# Shaping a nanobody against 5-formyltetrahydrofolate cyclo-ligase

A glutamate projects from a helix of 5-formyltetrahydrofolate cyclo-ligase from Cytophagia, placing a negative charge right beside greasy methionine and leucine side chains. This mixed surface was the target for a 115-residue nanobody. Every structure and every verdict on binding here came from computation, not from experiment.

Target sequence: MNKKVLRSMFLEKRLTLTAEEHGRRNEQLLKHCQQFVNSRTSLKTAHIFVSMPEQNEPDTLKLIDWLIGEKQMSVLSSKTFYKERRLSHHKIINSTDFVLNPKGIPEPTNSALEDPKQIDIVFVPLISFDEQGNRIGYGAGLYDRFLKEVRSDCLKVGMAITPPLNTIDYTNEFDVSLDFCINHLGIYKF

Starting nanobody: EVQLVESGGGLVQTGDSLRLSCAASGSDETPDLSAWFRQAPGKQRELVARVLIDGSTDYADFAKVRFTISRDTAKQTVYLQMSSLRPEDTAVYYCAVILNDRAYWGQGTQVTVSS

Predicted structure:
């Protein structure tokens, strides 16, 4: 099965989640992310995506505000350069510090570039994942390229609102492996 | 930006047929997945049918016999042919497409089936 077609089928399944169930799963996801971060004392800089509610993504808005306000972490997010297939990284001050780009995707308002080598933890958006740490992510390869630029000790943590699959059959040969995935059910180490 | 406009809904009687249309604008690309959903009063939104870019289709159990999804790529339009309509088919019907890993929705079209 074509990877693009497979991703679309998982995205369609995610769109069938009711608003109530999506909200319940995001409440548990937030709790598990907070537990994960609280169990660690060395995290100073996080990178996190800004969720789009109409896509039924894992919700990051409360987590962003918590990382900045309660954990007093520096938080980065990204702007996308589609033709170059790369990201640039920028500090944000809260979960509303965004402007929509021409594709309707929220991006940081700050134009100052940040070096990805400062990042201690990256929250990676997932469509799905398996018990071996393989993932189905968005198809542009942007996160795979980005994750090659961070330090080797940077934690790479997937965020999902779906249960893990048993095994993902198609290869993610060029995907960087994640260290953990967090969903509404818990924290998965790989 | 991709925009979807549904049409073809209305008030019909039990046993009637309707054809819903979903016209896409803002892109010449064929979606990876096109689907019809419905939401009845007081109920959650549910999948009715989908068609993939390769033409394969899948249906919810209630729709398998009575409904047919189809696509006209030249017109950038997805159809839902509904036959043998029943009062429980009363709902707002929504078109959705997934293109380049993003979902797009139409505004919905009302279907009301009287006994």
């Amino acid at each position: 099965m074509n990877k693009k077609v497979l991703r679309s089928m998982f995205l369609e399944k995610r769109l069938t989640l009711t608003a109530e169930e999506h909200g319940r799963r995001n409440e548990q996801l937030l709790k598990h992310c907070q537990q994960f971060v609280n169990s660690r004392t060395s995290l100073k800089t996080a990178h996190i995506f800004v969720s789009m509610p109409e896509q039924n993504e894992p919700d990051t808005l409360k987590l962003i505000d918590w990382l900045i306000g309660e954990k007093q972490m520096s938080v980065l997010s990204s702007k996308t350069f589609y033709k170059e297939r790369r990201l640039s990284h920028h500090k944000i001050i809260n979960s509303t510090d965004f402007v929509l780009n021409p594709k309707g995707i929220p991006e940081p308002t700050n134009s100052a570039l940040e070096d990805p080598k400062q990042i201690d933890i990256v929250f990676v958006p997932l469509i799905s994942f398996d018990e071996q740490g393989n993932r189905i992510g968005y198809g542009a390869g942007l996160y795979d390229r980005f994750l090659k630029e961070v330090r080797s000790d940077c934690l790479k943590v997937g965020m999902a609102i779906t249960p893990p699959l048993n095994t993902i059959d198609y290869t993610n040969e060029f995907d960087v492996s994640l260290d953990f995935c967090i969903n509404h059910l818990g924290i998965y180490k790989f | 930006e991709v925009q979807l406009v549904e049409s073809g809904g209305g008030l019909v009687q039990t046993g009637d047929s309707l054809r819903l249309s979903c016209a896409a604008s803002g892109s010449d690309e064929t979606p990876d997945l096109s689907a019809w959903f419905r939401q009845a009063p007081g109920k959650q939104r549910e999948l009715v049918a989908r068609v993939l870019i390769d033409g394969s289709t899948d249906y919810a159990d209630f729709a398998k016999v009575r409904f047919t999804i189809s696509r006209d790529t030249a017109k950038q339009t997805v159809y839902l042919q509904m036959s043998s309509l029943r009062p429980e088919d009363t709902a707002v019907y929504y078109c959705a497409v997934i293109l380049n890993d993003r979902a797009y929705w139409g505004q919905g079209t009302q279907v009301t089936v009287s006994s």

Residues are numbered sequentially along each chain, not by an antibody scheme. In the starting model, the glutamate, Glu12, formed a salt bridge with the nanobody's Arg50 in CDR2. The CDR1 loop lay along the same helix, while CDR3 reached toward the target's Arg7, Gln55 and Tyr138. In each round, a script made substitutions in the best design so far, and the result was compared with that design.

## CDR1 and CDR3 along the helix

Round 1 put threonine in place of Asp28 and glycine in place of Asp32, and the pair was predicted to diminish binding. Asp28 had no steady partner, whereas Asp32 had formed a salt bridge with the target's Lys4. Losing that bridge may have mattered in this background, but the variant could not be placed reliably on the target. The starting design was kept.

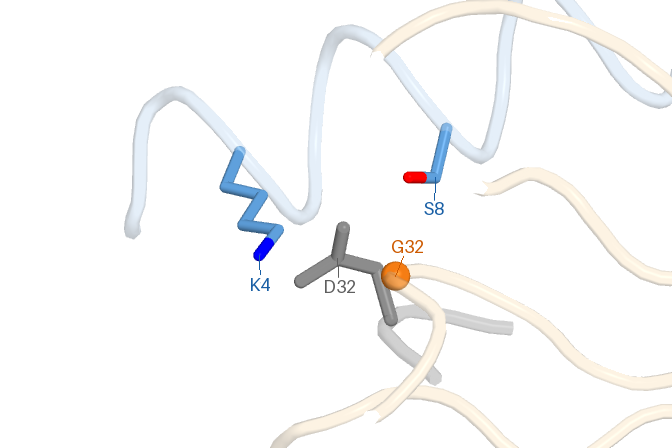
Glycine in place of Asp32 near the target's Lys4 and Ser8, with the old side chain gray, the new residue orange and target residues blue. Here and below, any dashes link polar atoms that lie close in one sampled model; some don't hold up in repeat predictions, and the text doesn't count them.

Round 2, with tryptophan in place of Leu33 and tyrosine in place of Arg102, was predicted to boost binding. Leu33 had rested against the target's Ser8, Met9 and Glu12. The tryptophan lay against Glu12 and Leu15 and hydrogen-bonded to Glu12, a dual role suited to a broad ring bearing an NH group. Position 102 traded a hydrogen bond to the backbone of the target's Lys103 for contact with Met52, Gln55 and Ile105. Meanwhile, the nanobody's Ile98 shifted its contacts toward Leu15, and Asn100 lost its hydrogen bond to Lys4. Either ring may have helped by covering nonpolar surface, and both were carried forward.

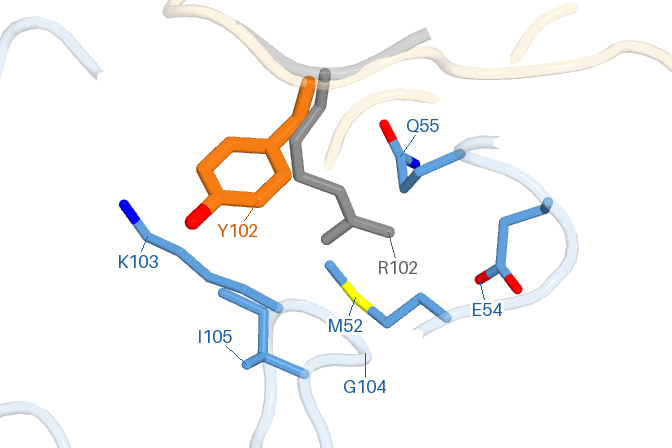
Tyrosine in place of Arg102, with the target's Met52, Gln55, Lys103 and Ile105.

## The CDR3 loop and its neighbors

In round 3, leucine in place of Ile98 and proline in place of Tyr102 ranked far worse. Ile98 had touched the target's Leu11 and Leu15, and Tyr102 had covered the patch around Ile105. No trustworthy arrangement emerged for the variant. Proline removes the aromatic ring and restricts the backbone, so it may have disturbed the loop, though leucine's different branching could also have contributed.

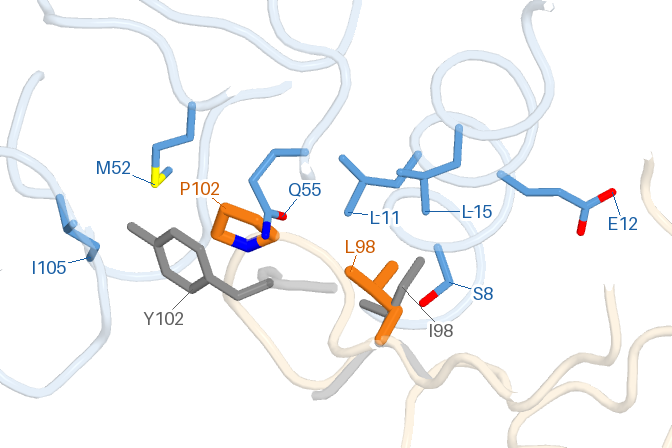
Proline in place of Tyr102 and leucine in place of Ile98, laid onto the earlier pose near the target's Leu11, Leu15, Met52 and Ile105.

Round 4 combined valine in place of Ile98, glutamate in place of Asn100 and histidine in place of Ala103, and was predicted to be strongly deleterious. Asn100 had no lasting contact to lose. Ala103, however, had sat against the target's Leu15 while its backbone hydrogen-bonded to Gln55. A histidine ring may be too large for so close an approach, but with the variant's position uncertain, the substitutions could not be judged separately.

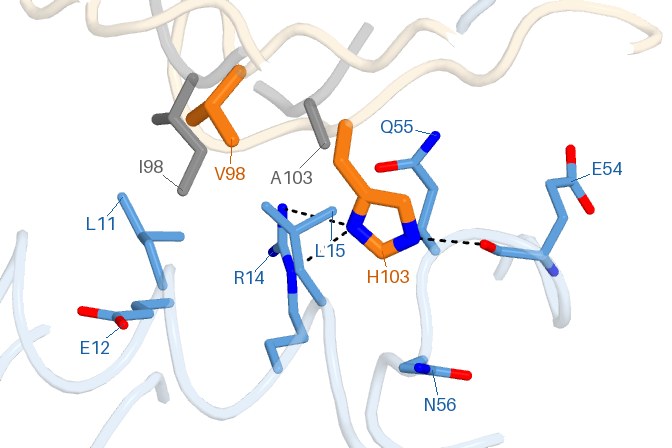
Histidine in place of Ala103 and valine in place of Ile98, with the target's Leu11, Leu15, Glu54 and Gln55.

Round 5 introduced tyrosine in place of Asp32, histidine in place of Trp33 and tyrosine in place of Asp101, which together were predicted to destabilize the complex. Tyr32 lay against the target's Ser8, Met9 and Glu12 instead of pairing with Lys4. His33 still touched Glu12 but lacked the tryptophan's hydrogen bond and its reach to Leu15. Tyr101 leaned on the target's Lys4 and Arg7, giving up the aspartate's salt bridge to Arg7, contact with Tyr138 and hydrogen bond to the Gly139 backbone. The whole nanobody shifted, and the new surface contact apparently did not repay the lost polar interactions.

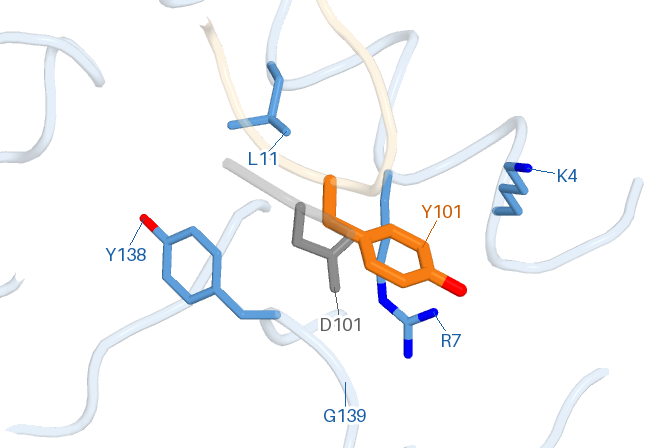
Tyrosine in place of Asp101, with the target's Lys4, Arg7, Tyr138 and Gly139.

## Around the target's Glu12 and Leu15

With glycine in place of Arg50 and isoleucine in place of Asn100, the round 6 variant was much less likely to bind, by the model. It found no dependable position on the target. Asn100 had lacked a steady partner, so the likelier cause was the removal of Arg50's salt bridge to the target's Glu12.

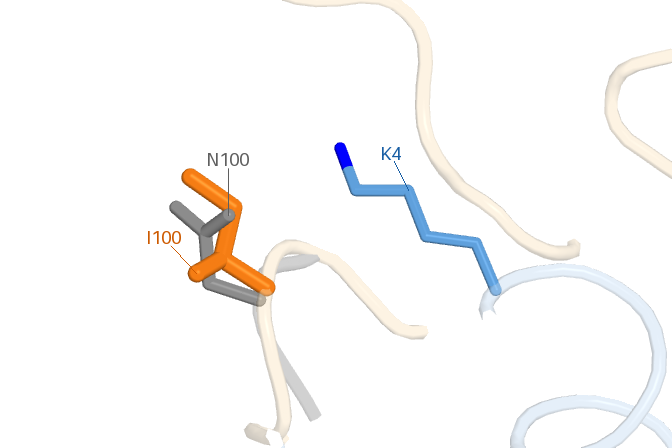
Isoleucine in place of Asn100, laid onto the earlier pose near the target's Lys4.

Round 7 placed asparagine in place of Asp32 and leucine in place of Ala103, and ranked far worse. Asparagine keeps the shape of aspartate but not the charge that had paired with the target's Lys4. Leucine adds bulk where alanine had fitted beside the target's Leu15 and Gln55. The modelled arrangement was unreliable, but the result echoed round 4 in suggesting little spare room at position 103.

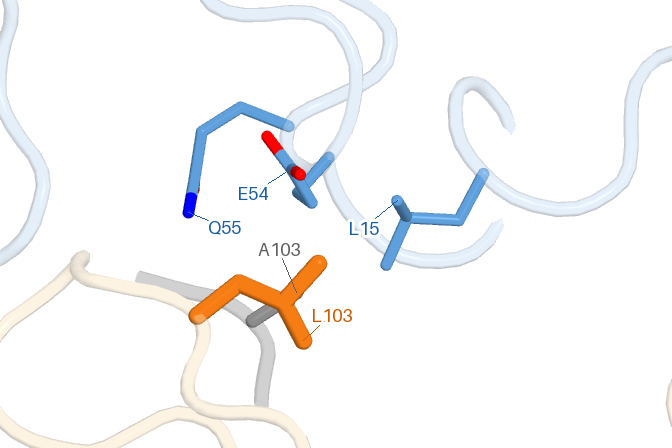
Leucine in place of Ala103, with the target's Leu15, Glu54 and Gln55.

Tyrosine in place of Arg50 and methionine in place of Ile98, in round 8, were predicted to diminish binding sharply. Tyrosine cannot form a salt bridge with the target's Glu12, and methionine is longer and more flexible than the isoleucine that had met Leu11 and Leu15. Either could have been responsible, and no credible complex was available to tell them apart.

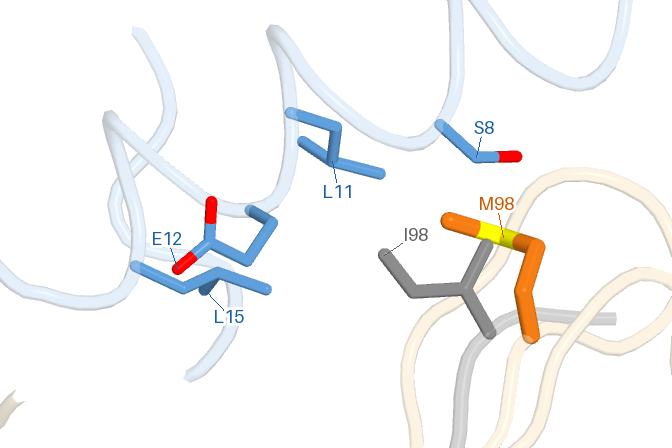
Methionine in place of Ile98, with the target's Ser8, Leu11, Glu12 and Leu15.

Round 9 tried aspartate in place of Trp33 and lysine in place of Arg50, a pair predicted to destabilize the complex greatly. Both original residues had engaged the target's Glu12, and without them the binding geometry was uncertain. Aspartate would bring a like charge toward the glutamate and leave Leu15 less covered. Lysine stays positive but lacks arginine's reach and forked hydrogen-bonding tip. The best design so far was still that of round 2.

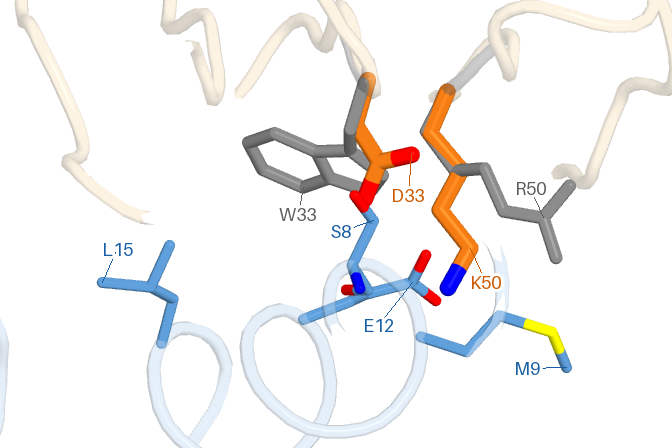
Aspartate in place of Trp33 and lysine in place of Arg50, laid onto the earlier pose near the target's Met9, Glu12 and Leu15.

Round 10 brought isoleucine in place of Thr30, glycine in place of Asp32 and lysine in place of Asp58, and was predicted to be beneficial. Position 30, previously without a steady contact, now grazed the target's Lys4. Gly32 gave up the salt bridge to Lys4, but its backbone hydrogen-bonded to Ser8, perhaps because a residue without a side chain can approach the helix closely. Lys58 formed a salt bridge with the target's Glu12, which Asp58 had not engaged. This charge reversal is an appealing explanation, though it was not tested alone. All three substitutions were carried forward.

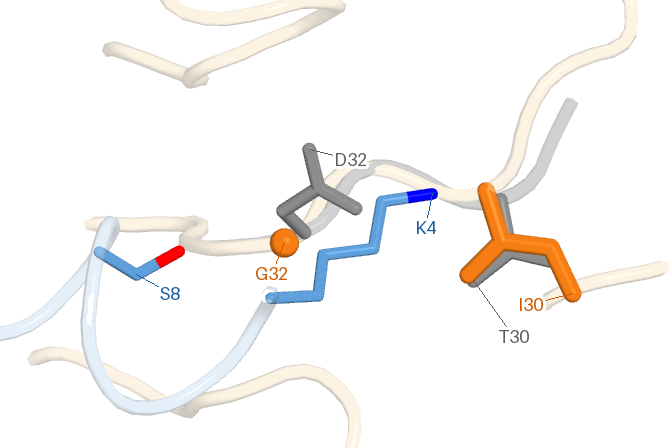
Glycine in place of Asp32 and isoleucine in place of Thr30, with the target's Lys4 and Ser8.

## The helix from Lys4 to Leu15

In round 11, threonine in place of Asp28 and valine in place of Ile98 ranked better. The contacts do not explain why: position 28 stayed without a steady partner, and the shorter valine only brushed the target's Leu11 and Leu15. Both were kept. The best design so far now held both substitutions from round 1, a reminder that a substitution's effect can depend on the rest of the sequence.

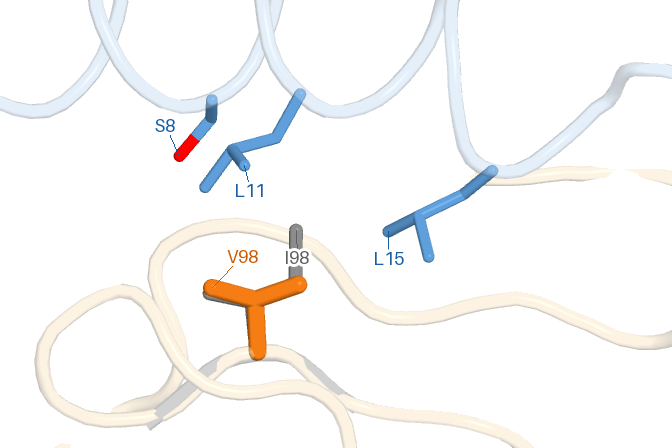
Valine in place of Ile98, with the target's Ser8, Leu11 and Leu15.

Round 12 used phenylalanine in place of Leu52 and leucine in place of Ile53, and was predicted to be highly deleterious. Leu52 had rested on the target's Met9, and Ile53 on Lys4. Both replacements are hydrophobic, yet the variant could not be seated convincingly. This suggests that shape, as well as greasiness, matters where CDR2 meets the helix.

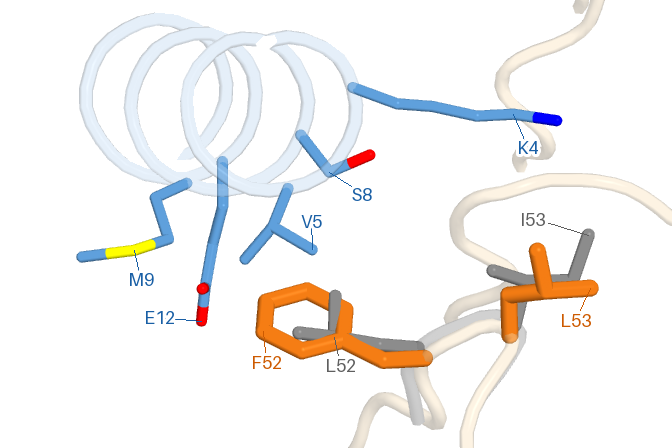
Phenylalanine in place of Leu52 and leucine in place of Ile53, with the target's Lys4, Val5, Ser8 and Met9.

Tryptophan in place of Gly32 and isoleucine in place of Val98 left the round 13 variant far less likely to bind, by the model. Its placement was unresolved. Isoleucine had occupied position 98 in earlier leading designs, so suspicion falls mainly on the tryptophan. Its bulk may have blocked the close approach that let Gly32 hydrogen-bond to the target's Ser8.

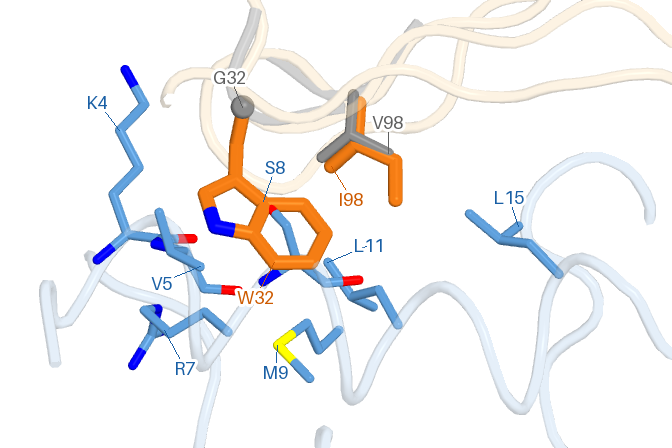
Tryptophan in place of Gly32 and isoleucine in place of Val98, laid onto the earlier pose near the target's Lys4, Ser8, Leu11 and Leu15.

Round 14 installed tyrosine in place of Arg50, lysine in place of Leu52 and glutamate in place of Asp54, and ranked much worse. These changes removed a positive partner of the target's Glu12, put a charge where leucine had met Met9, and lengthened the side chain that had touched Val5. Any of them could have hurt, and the model offered no firm picture of the complex.

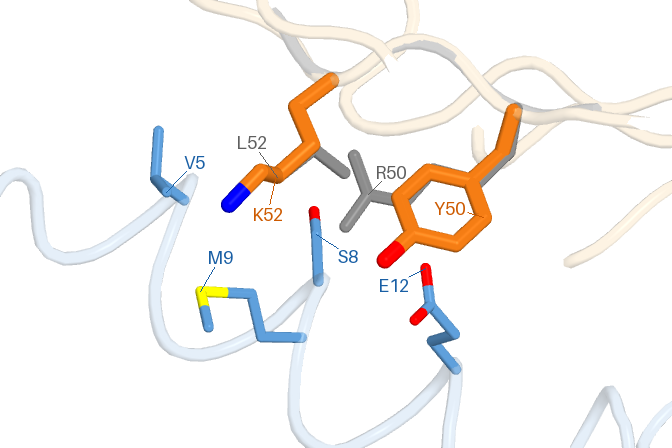
Tyrosine in place of Arg50 and lysine in place of Leu52, laid onto the earlier pose near the target's Val5, Met9 and Glu12.

## The patch around the target's Ile105 and Tyr138

Round 15 paired asparagine in place of Arg50 with tryptophan in place of Tyr102, and was predicted to diminish binding greatly. Asn50 hydrogen-bonded to the target's Glu12 but could not replace the salt bridge. Trp102 kept the contacts with Gln55 and Ile105 and added Met52. Elsewhere, the nanobody's Trp33 lost its hydrogen bond to Glu12, and Ile30 lost the backbone hydrogen bond it had by then made to Lys4. The weakened network around Glu12 seems a likelier cause than the larger ring.

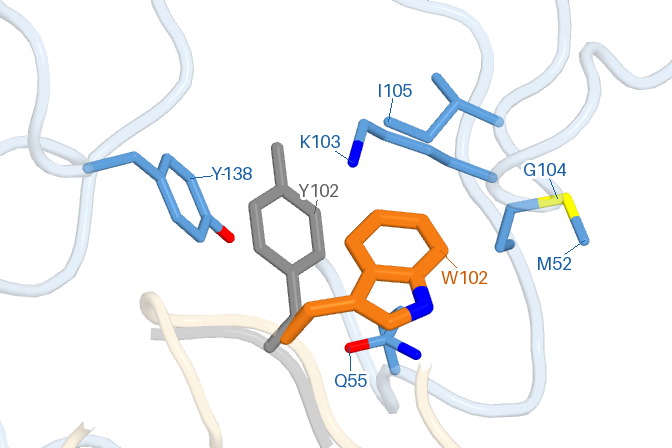
Tryptophan in place of Tyr102, with the target's Met52, Gln55, Ile105 and Tyr138.

For round 16, aspartate in place of Glu29, isoleucine in place of Asp101 and phenylalanine in place of Tyr102 were predicted to destabilize the complex severely. Position 29 lost a faint contact with the target's Lys4. Ile101 lay against Arg7, Ile127 and Tyr138 but made neither the salt bridge to Arg7 nor the hydrogen bond to Gly139. Phe102, lacking the hydroxyl, kept Ile105 and lost Gln55. Filling the space at position 101 was apparently no substitute for matching its charge.

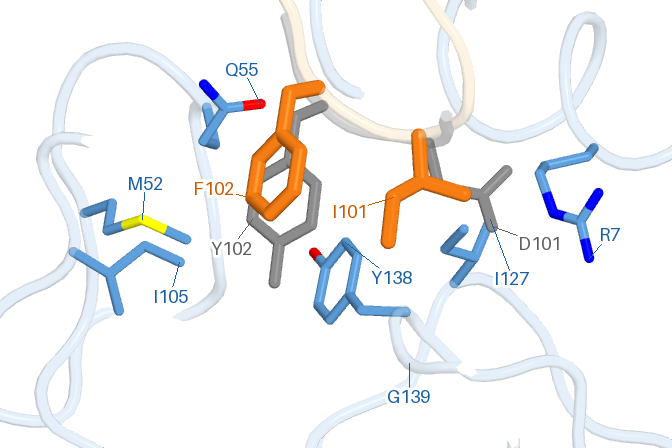
Isoleucine in place of Asp101 and phenylalanine in place of Tyr102, with the target's Arg7, Gln55, Ile105, Ile127 and Tyr138.

Round 17 had serine in place of Asp101, methionine in place of Tyr102 and proline in place of Ala103, and was predicted to be strongly deleterious. Ser101 retained only the contact with the target's Tyr138, and Met102 touched Met52 instead of Gln55 and Ile105. Pro103 sat against Leu15 and Gln55 but lost the backbone hydrogen bond, as expected for a residue with no backbone NH. The nanobody's Gly32 also lost its bond to Ser8, so the cost was probably spread over several positions.

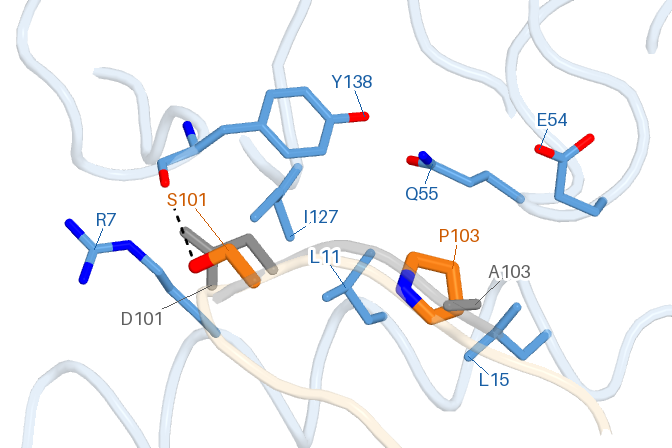
Serine in place of Asp101 and proline in place of Ala103, with the target's Arg7, Leu15, Gln55 and Tyr138.

In round 18, isoleucine in place of Leu52 and aspartate in place of Tyr102 ranked far worse. Ile52 left the target's Met9 and only skimmed Val5 and Ser8. Asp102 just reached Gln55 and no longer met Ile105, as might be expected of a short, charged side chain facing a largely nonpolar patch. Hydrogen bonds from the nanobody's Ile30 to Lys4 and Gln44 to Ala19 also disappeared.

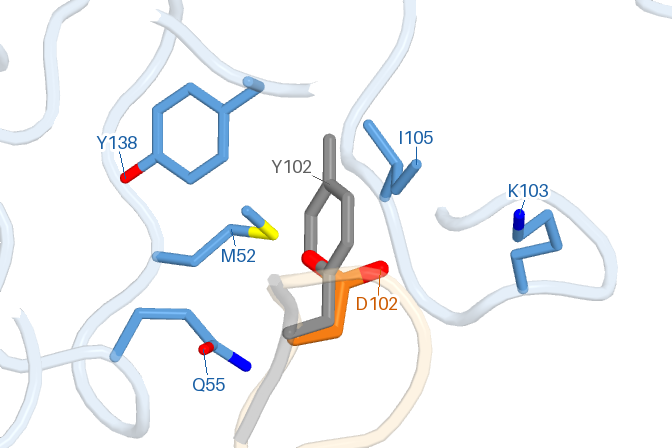
Aspartate in place of Tyr102, with the target's Met52, Gln55 and Ile105.

## What this target wants from a binder

The best design overall came from round 11. It carried Thr28, Ile30, Gly32, Trp33, Lys58, Val98 and Tyr102, ranked far better than the starting nanobody, and had a confidently predicted interface.

Final nanobody: EVQLVESGGGLVQTGDSLRLSCAASGSTEIPGWSAWFRQAPGKQRELVARVLIDGSTKYADFAKVRFTISRDTAKQTVYLQMSSLRPEDTAVYYCAVVLNDYAYWGQGTQVTVSS

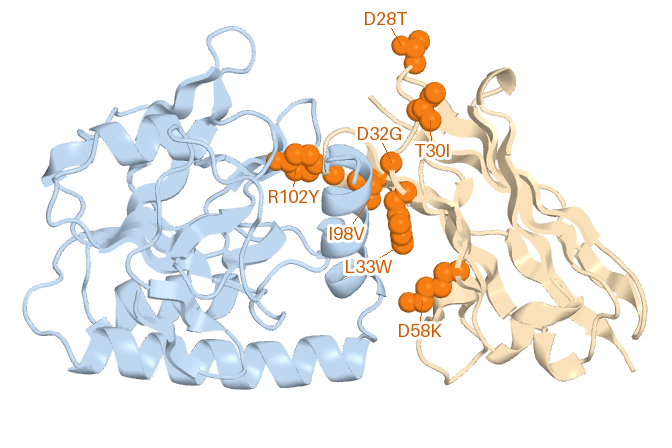
The whole final complex, with the target pale blue, the nanobody pale orange and side chains that differ from the start shown as orange spheres.

The predictions favor surrounding the target's Glu12 with positive charges and hydrogen-bond donors: arginine at binder position 50, lysine at 58, and tryptophan at 33, where the ring also covers Leu15. In CDR3 they favor aspartate at 101 for the target's Arg7 and Gly139, tyrosine at 102 for Gln55 and Ile105, and a small alanine at 103 whose backbone can bond to Gln55.

Along the helix, they favor a close fit, with glycine at binder position 32 in the final background, leucine at 52 against the target's Met9, and a compact, branched side chain at 98. The framework residues Phe37, Gln44, Leu47 and Trp105 also touched the target but were never varied.

The predictions argue against replacing Arg50 or Asp101, adding bulk at 32 or 103, putting proline at 102 or 103, and placing an acid at 33 or 102. Because every round changed several residues together, these preferences are inferences from combinations.